Scientist: The target is a GAF domain-containing protein from Actinomycetota, and this site mixes exposed strands, small nonpolar side chains and charges of both signs. How can a nanobody cover the greasy parts while satisfying the polar groups?

The target sequence is: MRACGLEALERILSDDGEPDDVLRSAVGALAEEPALVWAGVAFLEENELELGPQAGEPDEARRRRFPIVYNGSPVGELWVDGDSDSDFLAHVADLLSTHVLIGWDTRGERWDP

The starting nanobody is: ELQLVESGGGLVQAGGSLTVSCAASGDIKDLYSMGWSRQAPGKERELVAEILMGVFTEYADTVKGRFTISRDNAKNTLYLQMNSLKPEDTAMYYCAAMDLYSPDGGFDHWGQGTQVTVSG

In silico complex, binder last:
Amino acid sequence: MRACGLEALERILSDDGEPDDVLRSAVGALAEEPALVWAGVAFLEENELELGPQAGEPDEARRRRFPIVYNGSPVGELWVDGDSDSDFLAHVADLLSTHVLIGWDTRGERWDP
Amino acid sequence: ELQLVESGGGLVQAGGSLTVSCAASGDIKDLYSMGWSRQAPGKERELVAEILMGVFTEYADTVKGRFTISRDNAKNTLYLQMNSLKPEDTAMYYCAAMDLYSPDGGFDHWGQGTQVTVSG
């Protein structure tokens, strides 16, 4: 069950689509994991964490967070609500790093007036 | 292993101020975050304040505008300045820290706590 979730996420993250759409698909897949009820990606922008794509039903009391690191530098955080395996979630955070960095590239994809 | 030791707790009158400190046994500049959590008798532990990478601060709604978190990398010390204290702030205050590559998705290091009691 957990192995299937990781392979599905790796397939989503290999997609050539727009970074925002890929990230939305990834959090959607995470929110469907049996042990999770919510997932989101927060971006480090201008010295603040800003929540972007998210899916599921939030339960902040169960929130866990995993730094998303690119080349030794934090670029965001993966947030999940639930009790899924920490090694799996840390690996997912690592897989997200290039997409979070690309989405952060300020092509206007994050600017939502 | 990183050791965190809190100090500065005590008894204070409502409306007063108090600073608690957390001394770390190693360099804190490379930590992803540090924070303060508190636990009142019969209640669950709650995050009060957090500073990420030495620059991003977050506070619980119940303490915004009254509490200030800061850290001094040269002294390897985290601070919590508490102003306008209320009896509801009475709790054991714990220092906590999270490594950049934490596998647990939360704080990895905890101190033993310092008691803050607000009377009146």

Colleague: Every structure and binding outcome here is a prediction from modelled complexes, not a measurement. Numbering runs sequentially along each chain, without an antibody scheme.

In the starting binder, Y32 of CDR1 lies against target P67, P74 and E77 and hydrogen-bonds to E77. In CDR2, E50 forms a salt bridge with target R65, M53 meets target L44 and P74, and F56 meets target N47. CDR3 covers target P67, V69 and P74 and makes hydrogen bonds involving backbone atoms with target R64, R65 and S86. Each mutant is compared with the working design, meaning the best so far.

Scientist: What happens with D104->I and G106->D in the binder's CDR3?

Colleague: Together they are predicted to impair binding severely. D104 has a backbone hydrogen bond with target R64, and G106 grazes target R65. The mutant cannot be placed reliably, so its contacts are unknown and neither edit can be singled out.

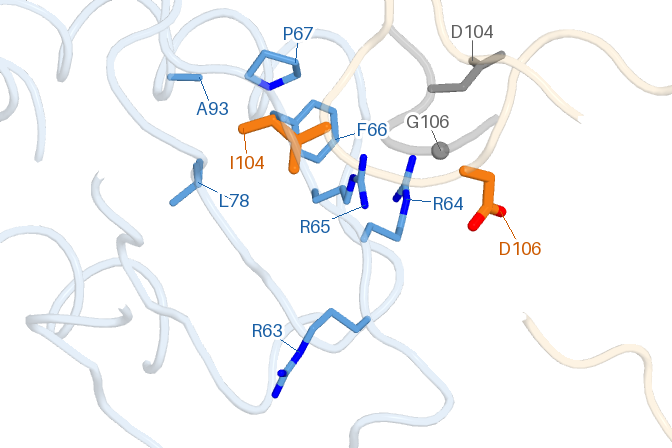
D104->I and G106->D are overlaid on the earlier pose near target R64, R65 and F66, with old side chains gray, new ones orange and target residues blue. In every panel, a dashed line is a polar contact in that particular model; the text counts only contacts that most of the models share.

Scientist: And Y101->F with G106->P, in the same loop?

Colleague: This pair is predicted to impair binding greatly. Binder Y101 rests on target V69, but the mutant has no dependable pose. Phenylalanine removes only a hydroxyl, whereas proline restricts the backbone and removes its amide hydrogen beside target R65. Proline is the likelier cause on chemical grounds, though it isn't isolated.

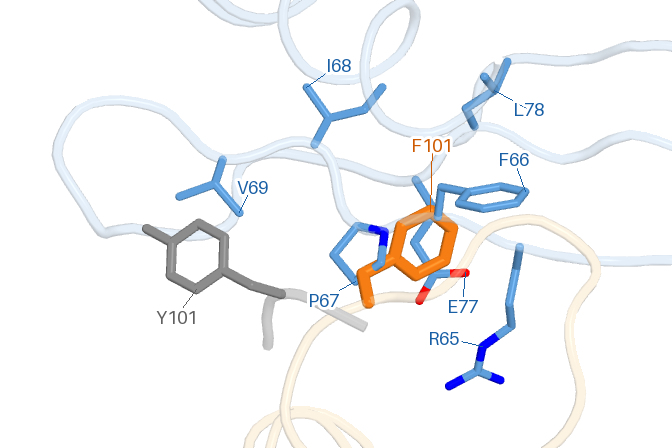
Y101->F is overlaid on the earlier pose near target P67, I68 and V69.

Scientist: What does L52->E do in CDR2?

Colleague: It is predicted to impair binding sharply. Binder L52 lightly touches target L49, R65 and E77, and no convincing complex emerges with glutamate. An acid might pair with the arginine, but repulsion from E77 or the cost of partly burying a charge could outweigh that.

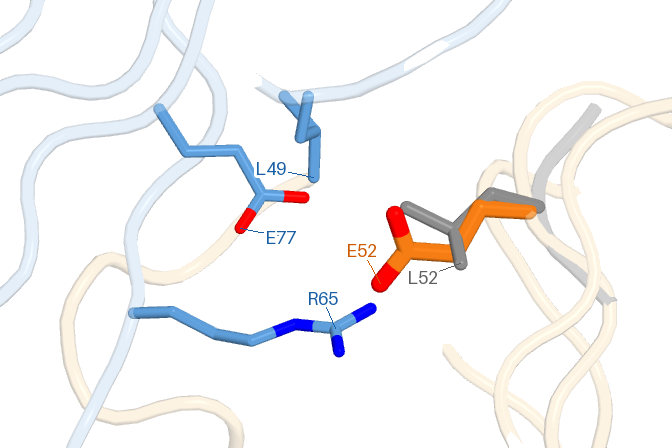
L52->E is superimposed on the earlier pose beside target L49, R65 and E77.

Scientist: How about G105->W in CDR3?

Colleague: That edit is predicted to impair binding severely. Binder G105 hydrogen-bonds to target R65, main chain to main chain, while the tryptophan mutant has no reliable placement. Glycine probably permits a close approach or a loop shape that a large side chain prevents.

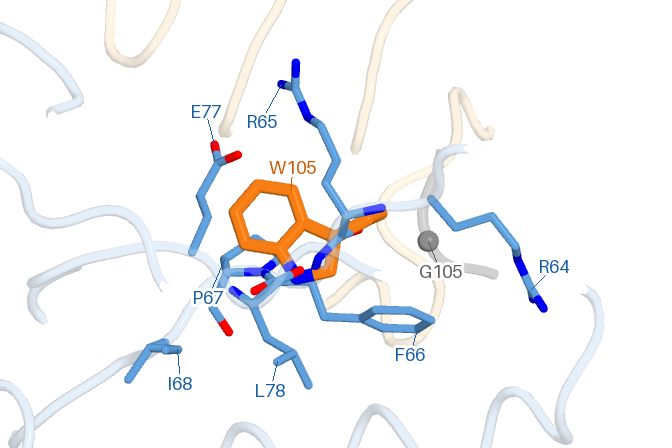
G105->W is laid onto the earlier pose near target R64, R65, F66 and P67.

Scientist: Suppose G105->W comes with G106->E?

Colleague: The combination is also predicted to impair binding greatly. Both binder glycines sit by target R65, and without them the pose is uncertain. Offering an acid near that arginine does not rescue the tryptophan mutant.

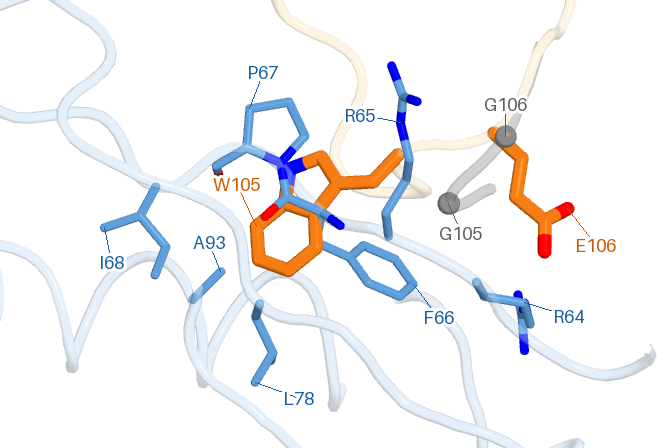
G105->W and G106->E are overlaid on the earlier pose beside target R64, R65 and F66.

Scientist: What about F56->V in CDR2?

Colleague: It is predicted to improve binding, and this mutant becomes the working design. Phenylalanine touches target N47, whereas valine lies against both N47 and E48. The compact, branched side chain may fit this polar corner more closely than the ring does. The gain comes even though binder M98 loses its packing against target R65.

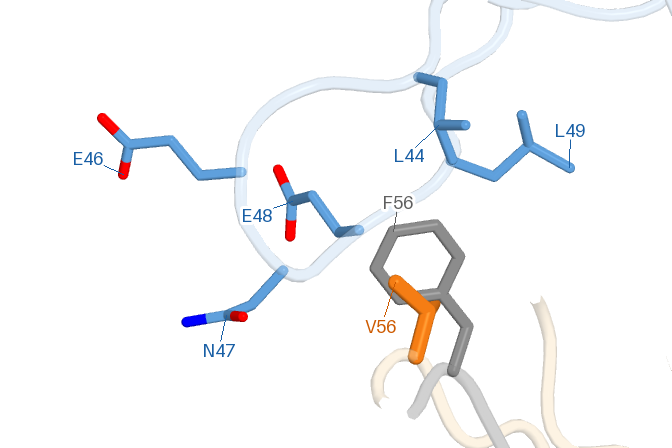
F56->V is shown with target L44, E46, N47, E48 and L49.

Scientist: And V55->G in CDR2 with D104->A in CDR3?

Colleague: They are predicted to improve binding, so both are carried forward. The contacts don't explain why. Binder position 55 has no consistent partner before or after. In the working design D104 now only brushes target R64, F66 and S86, and alanine does the same. Loop flexibility or the removal of a charge might help, but the credit can't be divided.

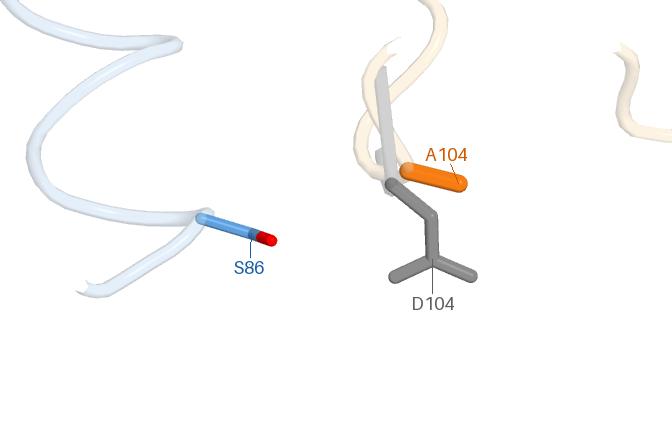
D104->A is shown beside target S86.

Scientist: How does the binder fare with L52->K and L100->W?

Colleague: These edits are predicted to impair binding strongly. L52, which now skims target L44 and E77, gives way to a lysine that forms a salt bridge with E77 but sits near the positive target R65. In CDR3, tryptophan keeps leucine's contacts with target V69 and P74 and loses G72.

Elsewhere, binder M98 regains target R65 and binder P103 gains a backbone hydrogen bond with target R64. However, binder Y32 and Y101 lose their packing on target P74 and V69, respectively. Charge repulsion and displacement by the larger ring could both contribute.

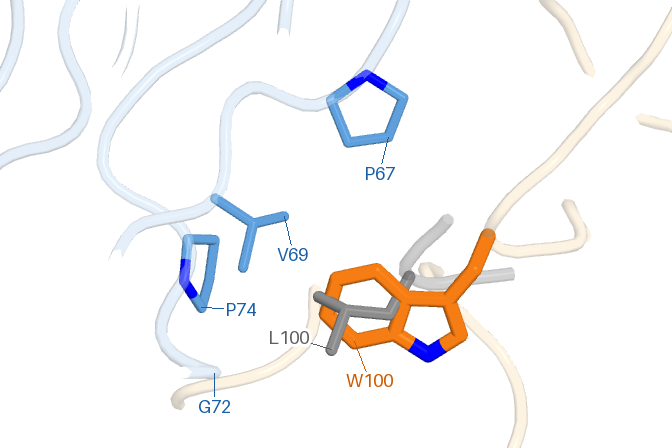
L100->W is shown with target P67, V69, G72 and P74.

Scientist: What follows from Y32->M in CDR1 with G105->E?

Colleague: They are predicted to impair binding by a wide margin, leaving no trustworthy pose. Methionine lacks both the ring that Y32 lays across target P67, P74 and E77 and the hydroxyl suited to bonding with E77. The glycine bonded to target R65 goes too, so either edit could be responsible.

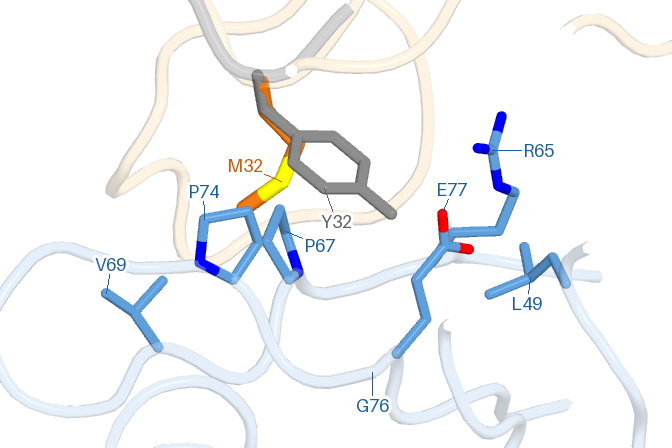
Y32->M is superimposed on the earlier pose near target P67, P74 and E77.

Scientist: And D99->I with G105->E, both in CDR3?

Colleague: Again, the edits are predicted to impair binding severely. Binder D99 has only a glancing contact with target P67, while G105 holds the backbone bond to target R65. The mutant's contacts are uncertain, but the earlier single edit at 105 makes loss of glycine a plausible cause.

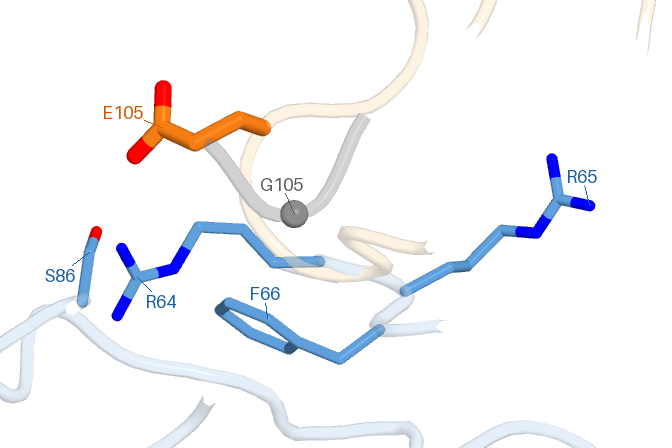
G105->E is laid onto the earlier pose near target R64, R65, F66 and S86.

Scientist: What about L52->D together with S102->N in CDR3?

Colleague: That pairing is predicted to impair binding greatly. Binder L52 sits loosely by target L44 and E77, and binder S102 by target F66 and P67. The mutant has no credible placement on the target. It fits the idea that charge is unwelcome at 52, although asparagine may contribute.

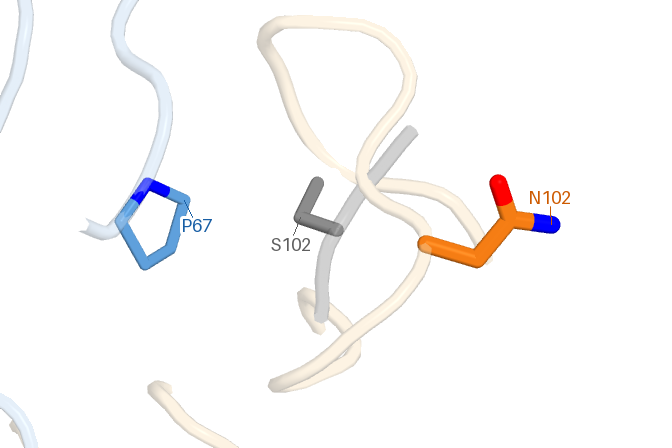
S102->N is shown with target P67.

Scientist: What does G105->Y do alone?

Colleague: It is predicted to impair binding heavily. The tyrosine settles against target F66, S86 and A90, but the main-chain hydrogen bond with target R65 disappears. I infer that the added side-chain packing cannot make up for the backbone pairing that glycine allows.

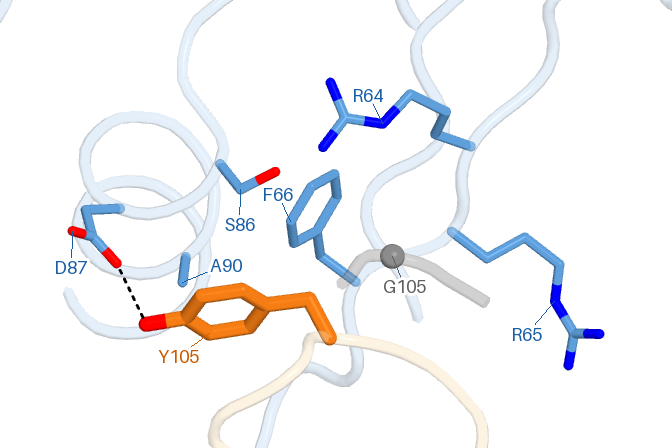
G105->Y is shown among target R65, F66, S86 and A90.

Scientist: How do V56->D and D99->L compare?

Colleague: They are predicted to leave binding about the same, so neither is kept. Aspartate retains valine's contact with target E48, gives up packing on N47 and hydrogen-bonds to the backbone of target L49. At binder position 99, leucine grazes target P67 just as aspartate does.

Meanwhile, binder L52 gains packing on target L49, binder G54 gains a backbone hydrogen bond with target N47, and binder M53 loses target P74. These gains and losses may roughly cancel.

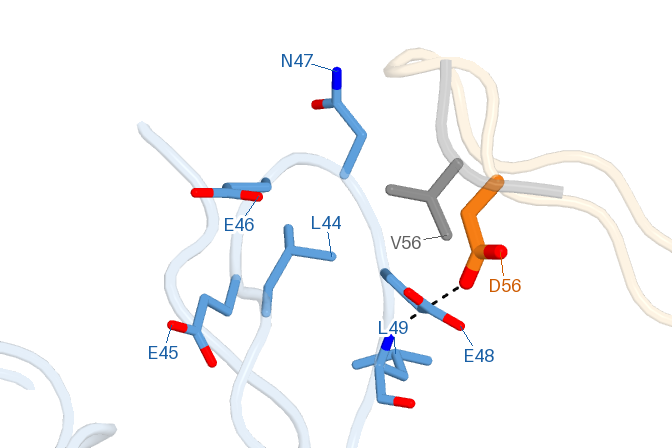
V56->D is shown beside the target stretch from L44 to L49.

Scientist: And A104->M in CDR3?

Colleague: Predicted binding is essentially unchanged, and alanine stays. Its light contacts with target R64, F66 and S86 give way to a backbone hydrogen bond with R64. The longer side chain is tolerated, but the extra bond brings no evident advantage.

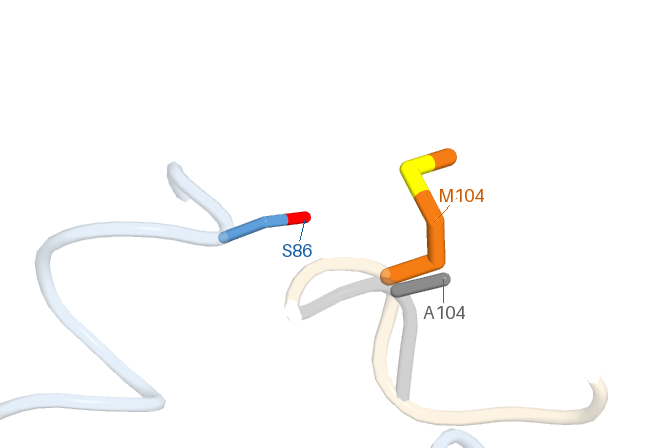
A104->M is shown near target S86.

Scientist: What comes of Y32->G together with S102->N?

Colleague: This mutant's edits are predicted to impair binding drastically, and its position on the target is uncertain. Glycine removes the whole side chain with which binder Y32 covers target P67 and P74 and hydrogen-bonds to E77. Binder S102 makes only faint contact with target F66 and P67. Losing the ring is a plausible cause, but S102->N also appears in an earlier mutant that fares badly, so the two effects can't be separated.

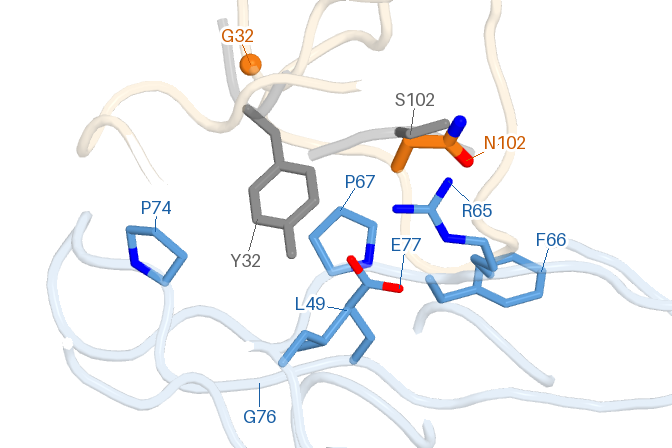
Y32->G and S102->N are overlaid on the earlier pose near target F66, P67, P74 and E77.

Scientist: What happens with E58->L in CDR2 and P103->T in CDR3?

Colleague: The two are predicted to improve binding, and both enter the working design. Binder E58 hardly reaches target L49, whereas leucine packs against it, matching one nonpolar side chain with another. Binder P103 only brushes target F66 and S86, while threonine rests on A90 in a target helix. Either new contact, or both, may account for the gain.

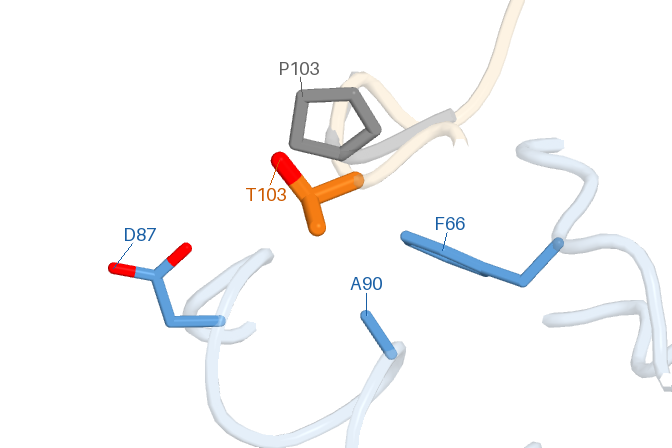
P103->T is shown with target F66, D87 and A90.

Scientist: And E50->Y in CDR2 with G105->D?

Colleague: They are predicted to impair binding severely, so the working design stands. Both original residues engage target R65, binder E50 through a salt bridge and binder G105 through the main chain. Tyrosine cannot supply the negative charge, and aspartate may obstruct the backbone pairing. With no reliable pose for the mutant, both explanations remain inferences.

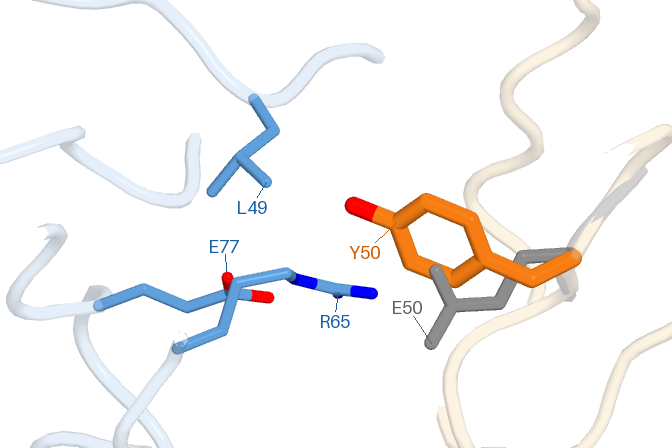
E50->Y is superimposed on the earlier pose beside target L49, R65 and E77.

Scientist: Which design comes out best overall?

Colleague: The one carrying V55->G, F56->V, E58->L, P103->T and D104->A. It is predicted to bind far better than the starting nanobody, and its interface is modelled with confidence.

Its sequence is: ELQLVESGGGLVQAGGSLTVSCAASGDIKDLYSMGWSRQAPGKERELVAEILMGGVTLYADTVKGRFTISRDNAKNTLYLQMNSLKPEDTAMYYCAAMDLYSTAGGFDHWGQGTQVTVSG

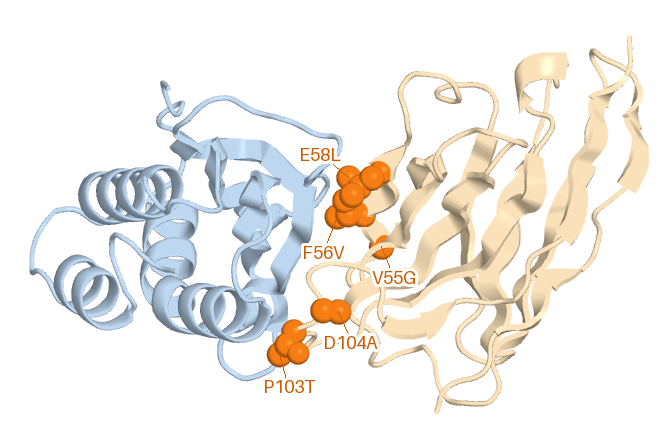
The whole final complex is shown with the target pale blue, the binder pale orange and the side chains that differ from the start as orange spheres.

Scientist: So what does this target want from a binder?

Colleague: The predictions favor holding target R65 in two ways: an acid at binder position 50 for its charge, and glycines at 105 and 106, both bonded to its backbone in the final design. The evidence is firmest for G105, since the other two are only edited alongside something else.

They also favor covering target P67, V69 and P74 with aromatic and nonpolar side chains, here binder Y32, M53, M98, L100 and Y101, with Y32 also bonding to target E77 and the small S102 resting on target P67. Around that core, valine is preferred to phenylalanine at binder 56, and leucine at 58 with threonine at 103 adds packing on target L49 and A90. Binder 104 accepts alanine or methionine.

They argue against replacing G105, even to gain packing, and against a charge at binder 52, near the opposite charges of target R65 and E77. Paired edits also suggest caution about removing the ring at binder 32 or enlarging binder L100.